# Redesigning a nanobody against Bacillus RNA polymerase

The surface this nanobody covers is mostly helical, with acidic side chains lying beside aromatic and aliphatic ones. It belongs to Bacillus RNA polymerase, and the sequence shown may be a single domain. Every structure and binding effect described here is computed, with no measurement behind it.

Target sequence: MLMIFNSEEDLIIAMKKHDQDALKEVIDQYGKLILYIIHKSLSTPIEKQYVDDCYNDVFTVIWFNIDQFDNVKSGIIAAFYRYHV

Starting nanobody: EVQLLESGGGEVQPGGSLRLSCAASGFPVSTSSMSWYRQAPGKQREWVSVITSWGRIMYAESVKGRFTISRDNAKNTLYLQMSSLRAEDTAVYYCVRYIFSFGGGGGGPEYYWGQGTLVTVKP

In silico complex, binder last:
């Protein structure tokens, strides 16, 4: 059964509990945006080989740092802020 | 084939130290997001520490300042150095590898778990 999240608050509460349906919703909503930002930063042929590693790194930070944020967007911003991209 | 083998657990007095090791095979630790979890008797598993593929490190608040995660890329091994151990640190400790992927059919991260190593802090 899919869990349906009715608000950003419900989504972030579930993310803080490491609910996999919540992570899927975050990936569905923000995955393309995150990948777009990564590709803008890793644009040369040599850099493109690190895109998957960077994607994994960003989501790991979001997943384990979400306790510090009131919404998913703030967690995403913080994950990229430390890269200065 | 992904394999994770933990070692280094044992009994220790309060205030003592232990170093846990997780020997990995089937993937490079140096480019992987990896973590330590623990599970105390009768409790849910909880994360302890994580190191990302790009070297970012995070700790659960309960272990900050006492535990240090590290990796040795030449030995393909993840470590958890535990110091100032307390009774509440008694648990089975698990080494975990995470894979997040875009565009896959799966919902959450793929988890690869070791078998665990027991840490007992005696009163």
């Amino acid at each position: 059964m899919l869990m349906i999240f009715n608000s950003e608050e419900d989504l972030i509460i579930a993310m803080k509990k490491h609910d996999q349906d919540a992570l899927k919703e975050v990936i569905d909503q923000y995955g393309k945006l995150i990948l777009y930002i990564i590709h803008k930063s890793l644009s040369t042929p040599i850099e493109k080989q690190y895109v998957d590693d960077c994607y994994n790194d960003v989501f790991t930070v979001i997943w384990f740092n979400i306790d510090q944020f009131d919404n998913v967007k703030s967690g995403i911003i913080a994950a990229f802020y430390r890269y200065h991209v | 084939e992904v394999q994770l083998l933990e070692s280094g657990g044992g009994e220790v007095q309060p205030g003592g130290s232990l170093r846990l090791s997780c020997a990995a095979s089937g993937f490079p630790v140096s480019t992987s997001s990896m973590s330590w979890y623990r599970q105390a008797p009768g409790k849910q598993r909880e994360w302890v520490s994580v190191i990302t593929s790009w070297g970012r490190i995070m700790y659960a608040e309960s272990v900050k300042g006492r535990f240090t995660i590290s990796r040795d890329n030449a030995k393909n091994t993840l470590y958890l150095q535990m110091s100032s151990l307390r009774a509440e640190d008694t648990a089975v400790y698990y080494c975990v590898r995470y894979i997040f992927s875009f565009g896959g059919g799966g919902g959450g991260p793929e988890y690869y778990w070791g078998q665990g190593t027991l840490v007992t802090v005696k009163p």

Numbering is sequential along each chain and follows no antibody scheme. At the start, the binder's framework residues Y37, W47 and V50 gather around target F64, CDR1 meets target T60, CDR2 covers target D57, and CDR3 reaches target L23, Y55 and W63. Each variant is built on and compared with the baseline, the best design so far.

## T52Y/R56W/S101Y/P109S

Q: What happens with T52Y/R56W in CDR2 and S101Y/P109S in CDR3?

A: The modelled interface deteriorates. In the baseline, binder T52 hydrogen-bonds to target D57, and binder R56 forms a salt bridge with it. Bulky rings may suit that acid poorly, but the variant cannot be placed reliably, and no substitution can be singled out.

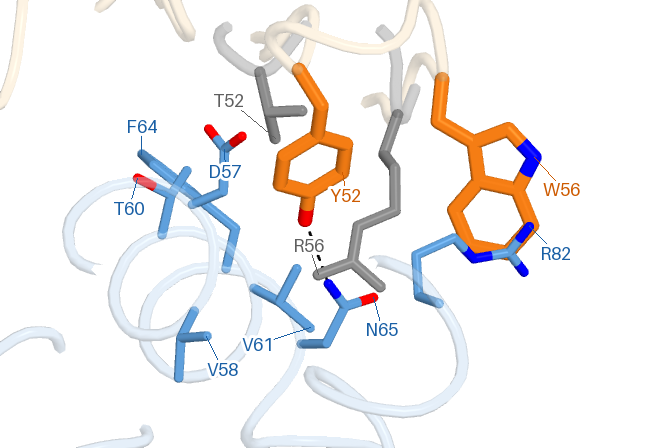
R56W and T52Y near target D57, T60 and V61, with old side chains gray, new ones orange and target residues blue. The close-ups each come from a single predicted structure, whose polar contacts are dashed; the text follows the consensus of the predictions, so the two can differ.

## S33Q/P109W

Q: How does S33Q/P109W, enlarging side chains in CDR1 and CDR3, fare?

A: It is predicted to weaken binding. Binder S33 originally hydrogen-bonds to target T60, while binder P109 rests on target L23. Crowding is plausible, though the new pose is too uncertain to show it.

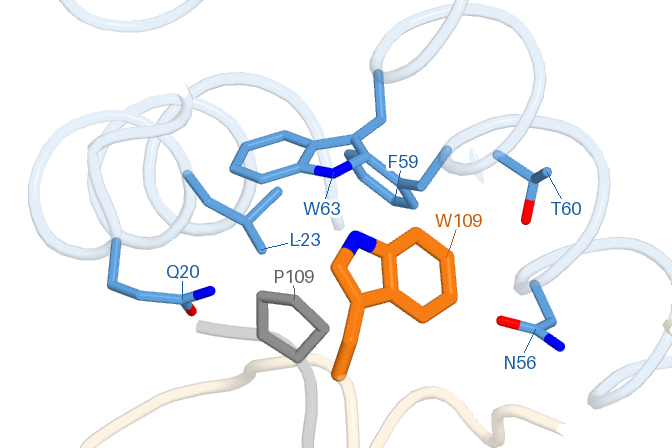
P109W near target Q20, L23 and W63.

## F100D/F102Y

Q: What follows when F100D/F102Y makes CDR3 more polar?

A: Predicted binding weakens. No dependable pose emerges, but binder F100 normally sits among target L23, F59 and W63, where burying a carboxylate would probably be costly.

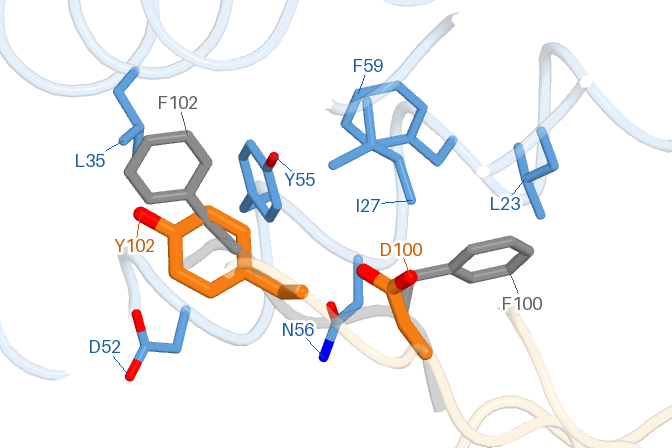
F100D and F102Y with target L23, L35, Y55 and F59.

## W54R/F102Y

Q: What if F102Y is paired with W54R in CDR2?

A: The modelled interface improves, and both substitutions enter the baseline. Binder R54 keeps the backbone hydrogen bond to target D57 but loses tryptophan's packing, including that against target L42 and Y83. Binder Y102 stays on target L35 and Y55 while leaving G31 and K32. These contacts do not explain the gain.

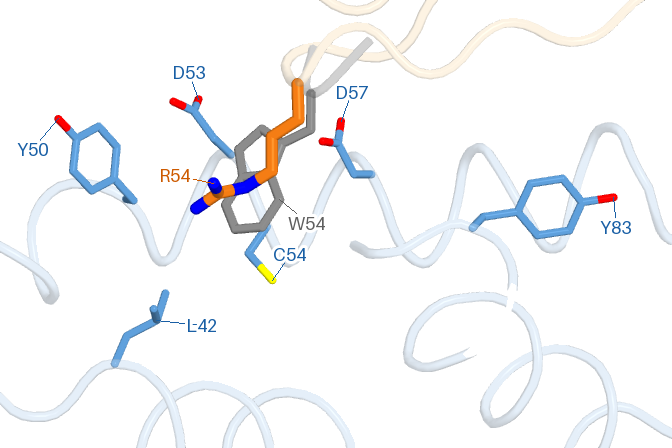
W54R beside target L42, C54, D57 and Y83.

## Y98L

Q: What does Y98L, trading a CDR3 ring for a branched chain, do?

A: It is predicted to strengthen binding and is carried forward. Leucine gives up tyrosine's contact with target T60, keeps target F64 and adds a backbone hydrogen bond to target N56. Binder S33 and V50 now lie against target T60, suggesting that the smaller residue lets its neighbours settle.

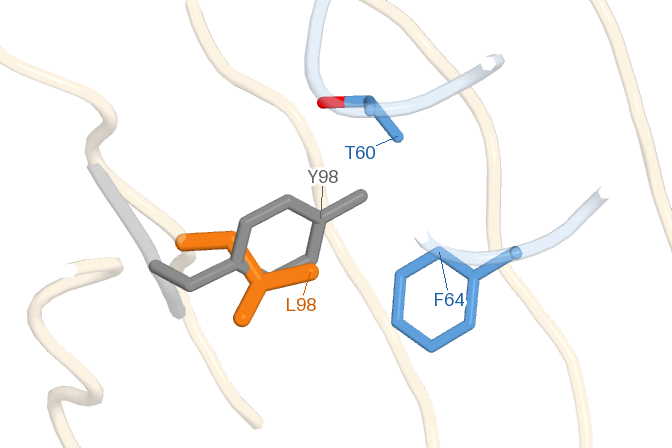
Y98L with target T60 and F64.

## Y111L

Q: How does the same exchange play out later in CDR3, as Y111L?

A: Here the modelled interface deteriorates. Tyrosine hydrogen-bonds to target W63, whereas leucine only grazes target Q20. Either the hydroxyl or the ring could be what is missed.

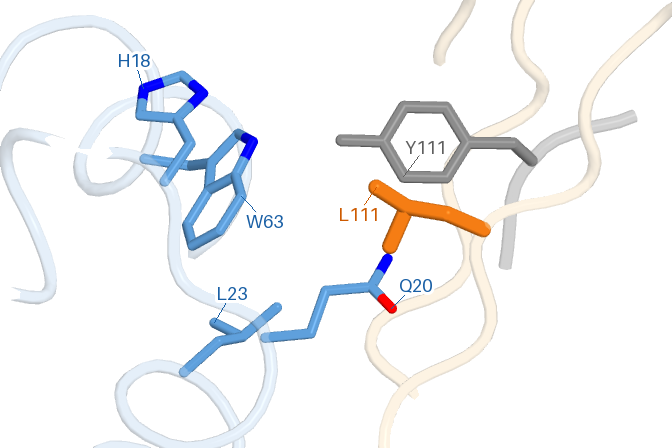
Y111L near target Q20, L23 and W63.

## F100A

Q: What is the effect of trimming a CDR3 side chain with F100A?

A: Predicted binding weakens sharply. Alanine retains the backbone hydrogen bond to target N56 and still touches F59, but no longer reaches target L23, T60 or W63. The phenyl ring apparently fills a hydrophobic hollow that a methyl group cannot.

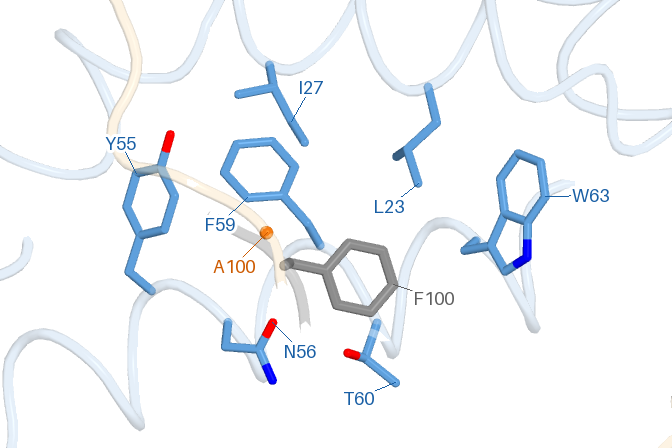
F100A among target L23, F59, T60 and W63.

## Y111F

Q: What if Y111F removes only the binder tyrosine's hydroxyl?

A: The modelled interface is about as good as before, and the baseline keeps tyrosine. Phenylalanine exchanges the hydrogen bond to target W63 for packing against target Q20, L23 and W63. Taken with Y111L, this suggests that the ring matters more than the hydroxyl.

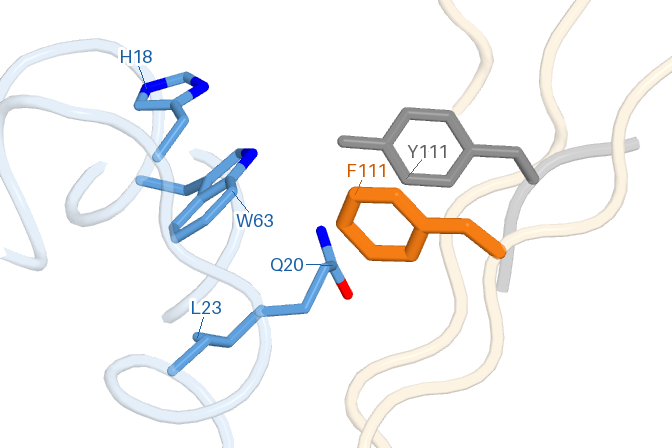
Y111F near target Q20, L23 and W63.

## R56W/M58H/F100S/P109L

Q: How does R56W/M58H in CDR2 combine with F100S/P109L in CDR3?

A: The set is predicted to weaken binding. Binder residue 56 moves from target Y83 to V61, F64 and N65. Binder H58 keeps target F64 but loses T60 and V61, while binder L109 keeps proline's partners. Binder S100 hydrogen-bonds to target N56 without the ring's packing, a likely cost given F100A, although it is not isolated here.

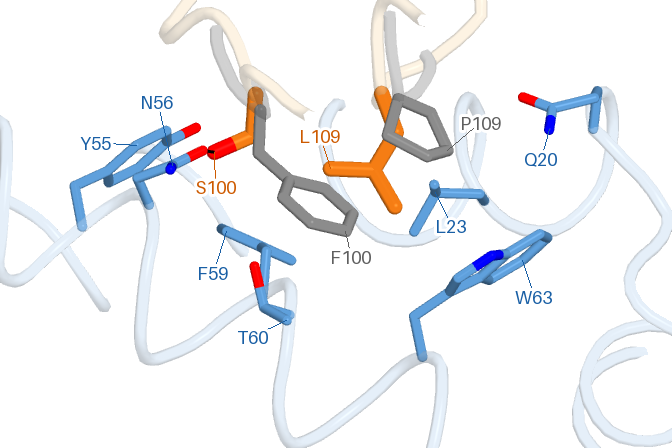
F100S and P109L with target L23, N56, F59 and W63.

## S53D

Q: What comes of adding a negative charge to CDR2 with S53D?

A: Predicted binding is essentially unchanged, so serine stays. The aspartate loses serine's hydrogen bonds to target D57 and sits near the like charges of target D53 and D57. However, binder T52 gains a hydrogen bond and binder R56 a salt bridge to target D57, which may compensate.

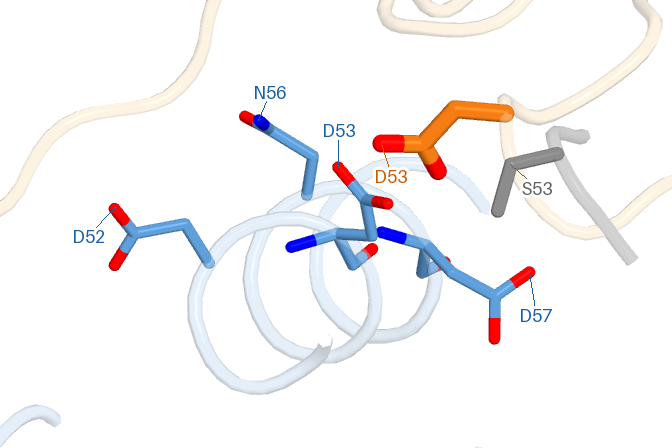
Binder S53D beside target D52, D53, N56 and D57.

## P109V

Q: How does the CDR3 substitution P109V turn out?

A: The modelled interface improves, and valine joins the baseline. It touches target L23 and W63 just as proline does, so the contacts leave the gain unexplained. A better hydrophobic fit or a less constrained backbone is possible.

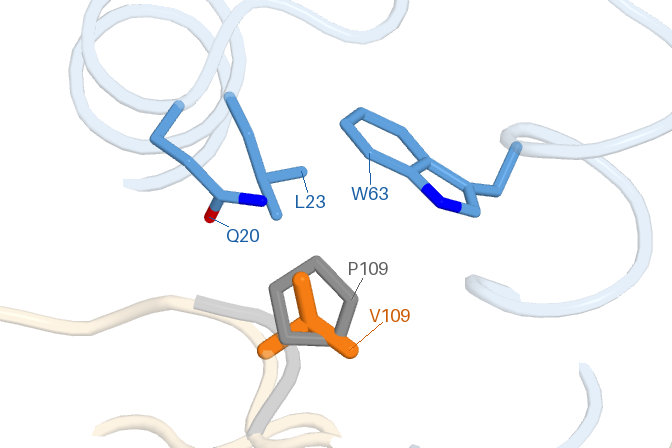
P109V with target Q20, L23 and W63.

## M58T

Q: What does M58T, a shorter and more polar choice in CDR2, change?

A: Predicted binding holds about level, and methionine remains. Its packing against target T60, V61 and F64 gives way to a threonine hydrogen bond with target N65, seemingly an even trade.

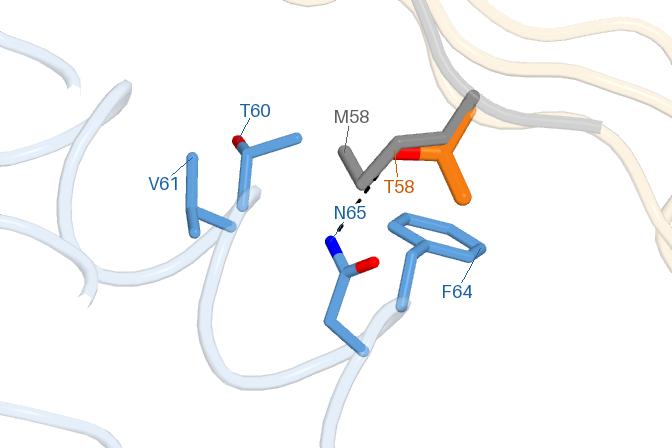
M58T near target T60, V61, F64 and N65.

## T52S/L98Y/I99V/G107A

Q: What results from T52S in CDR2 with L98Y/I99V/G107A in CDR3?

A: The modelled interface deteriorates greatly. Binder S52 adds a hydrogen bond to target D57, binder Y98 still meets target F64, and binder positions 99 and 107 remain peripheral. The contacts offer no clear cause, though reversing the favorable Y98L is a reasonable suspect.

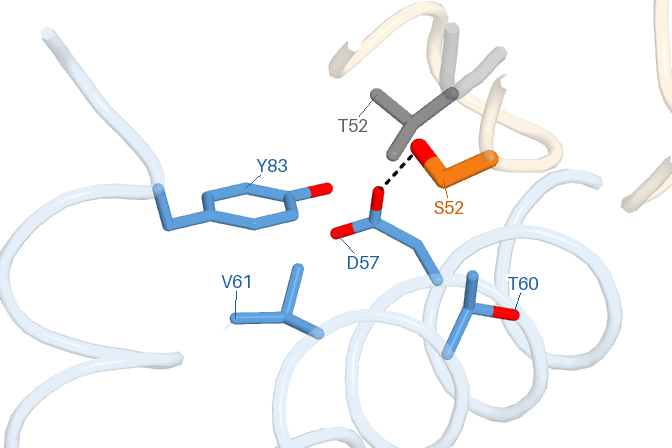
T52S beside target D57, T60 and V61.

## S30G/T52S/I99V/S101T

Q: And if T52S/I99V comes with S30G in CDR1 and S101T in CDR3?

A: This combination is predicted to strengthen binding and becomes the baseline. Binder S52 again hydrogen-bonds to target D57, and binder S53 bonds to the backbone of target D53 and D57. The other substituted residues touch the target lightly at most. The preceding variant shows the same contact changes, which points to L98Y or G107A as its problem, but no single substitution can take credit here.

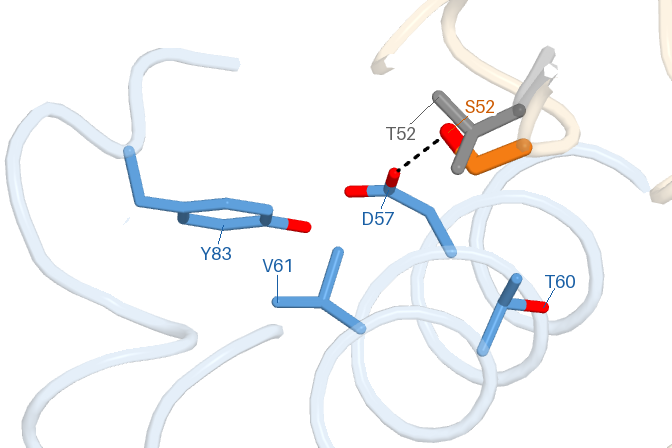
T52S with target D57, T60 and Y83.

## R56Q

Q: What happens when R56Q removes a positive charge from CDR2?

A: Predicted binding weakens. Glutamine still touches target V61 but loses arginine's salt bridge to target D57 and its hydrogen bond to the backbone of target A79. Both charge and reach probably contribute.

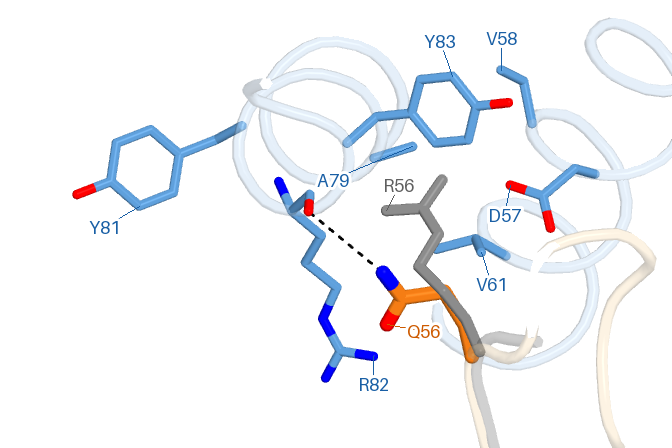
R56Q near target D57, V61 and A79.

## T31Y/Y111I

Q: How does T31Y/Y111I, adding a ring to CDR1 and removing one from CDR3, fare?

A: It is predicted to weaken binding substantially. Binder T31 only brushes target D53, and its replacement finds no lasting partner. Binder I111 meets target Q20 but loses the bond to target W63. That echoes Y111L, although T31Y may share the blame.

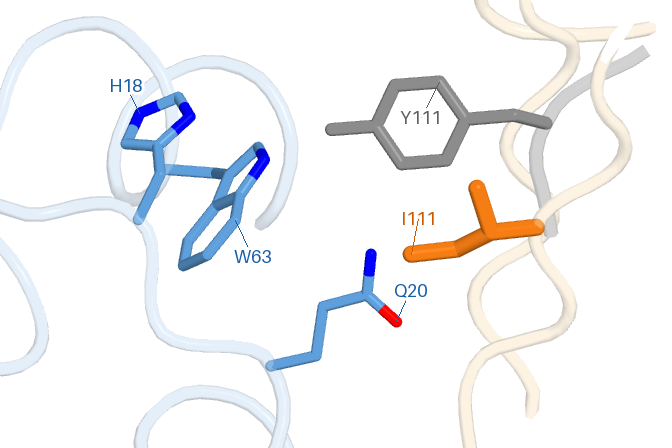
Y111I with target H18, Q20 and W63.

## R54E/Y111N

Q: What does the CDR2 charge reversal R54E do alongside Y111N?

A: The modelled interface deteriorates. Binder E54 lies against target D57 and Y83, losing arginine's hydrogen bond to the backbone of target H84. Binder N111 makes no stable contact. Charge repulsion, the missing ring or both could be responsible.

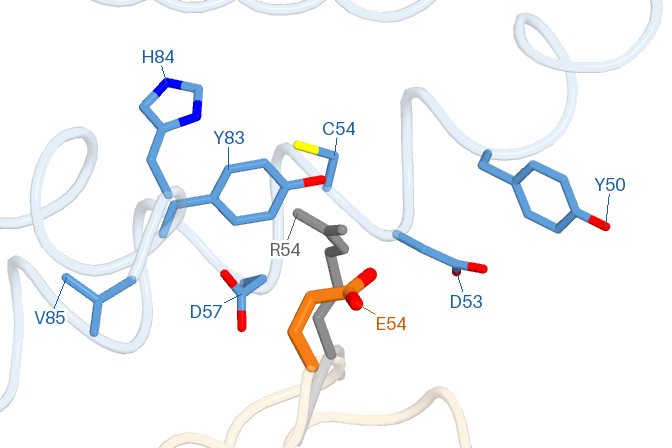
R54E near target D57, Y83 and H84.

## R54F

Q: What if R54F puts an aromatic ring at that CDR2 position?

A: Predicted binding is much the same, and arginine is retained. Phenylalanine keeps target C54 and D57 while exchanging target H84 and V85 for D53 and Y83. A positive charge therefore seems optional here.

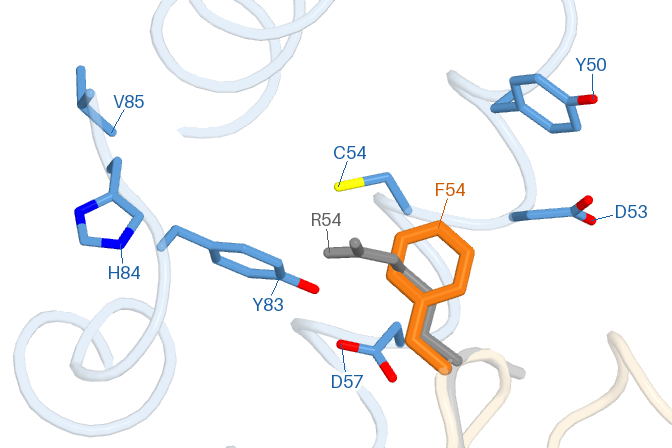
R54F beside target D53, C54, D57 and Y83.

## The resulting design

The best design overall carries S30G/T52S/W54R/Y98L/I99V/S101T/F102Y/P109V. Its interface is modelled with confidence, and it is predicted to bind far better than the starting nanobody.

Final sequence: EVQLLESGGGEVQPGGSLRLSCAASGFPVGTSSMSWYRQAPGKQREWVSVISSRGRIMYAESVKGRFTISRDNAKNTLYLQMSSLRAEDTAVYYCVRLVFTYGGGGGGVEYYWGQGTLVTVKP

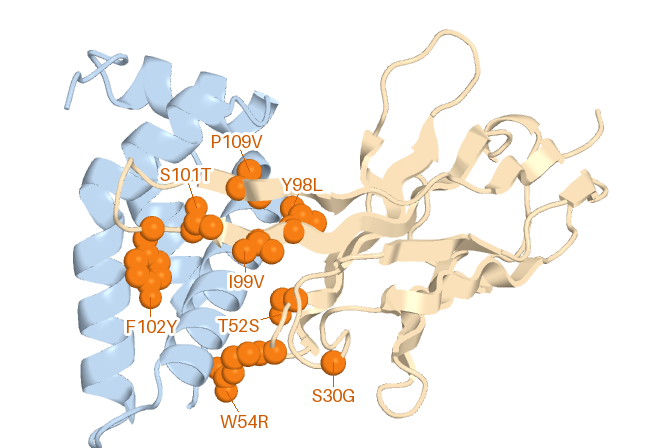
The whole final complex, with the target pale blue, the binder pale orange and side chains that differ from the start as orange spheres.

## What this target wants

On the hydrophobic patch around target L23, F59 and W63, the predictions favor phenylalanine at binder position 100, an aromatic ring at 111 and valine over proline at 109. Beside target F64, which the framework also covers, they prefer leucine to tyrosine at binder position 98.

Around target D57, they favor arginine at binder position 56, and the best design has small hydrogen-bonding residues at 33 and 52, next to target T60. There is more latitude at binder positions 53 (serine or aspartate), 54 (arginine or phenylalanine) and 58 (methionine or threonine).

The predictions argue against removing the rings at binder positions 100 and 111 or exchanging R56 for a neutral residue. Bulky residues at binder positions 33 and 52 also look unpromising, though that evidence comes only from combined substitutions with uncertain poses.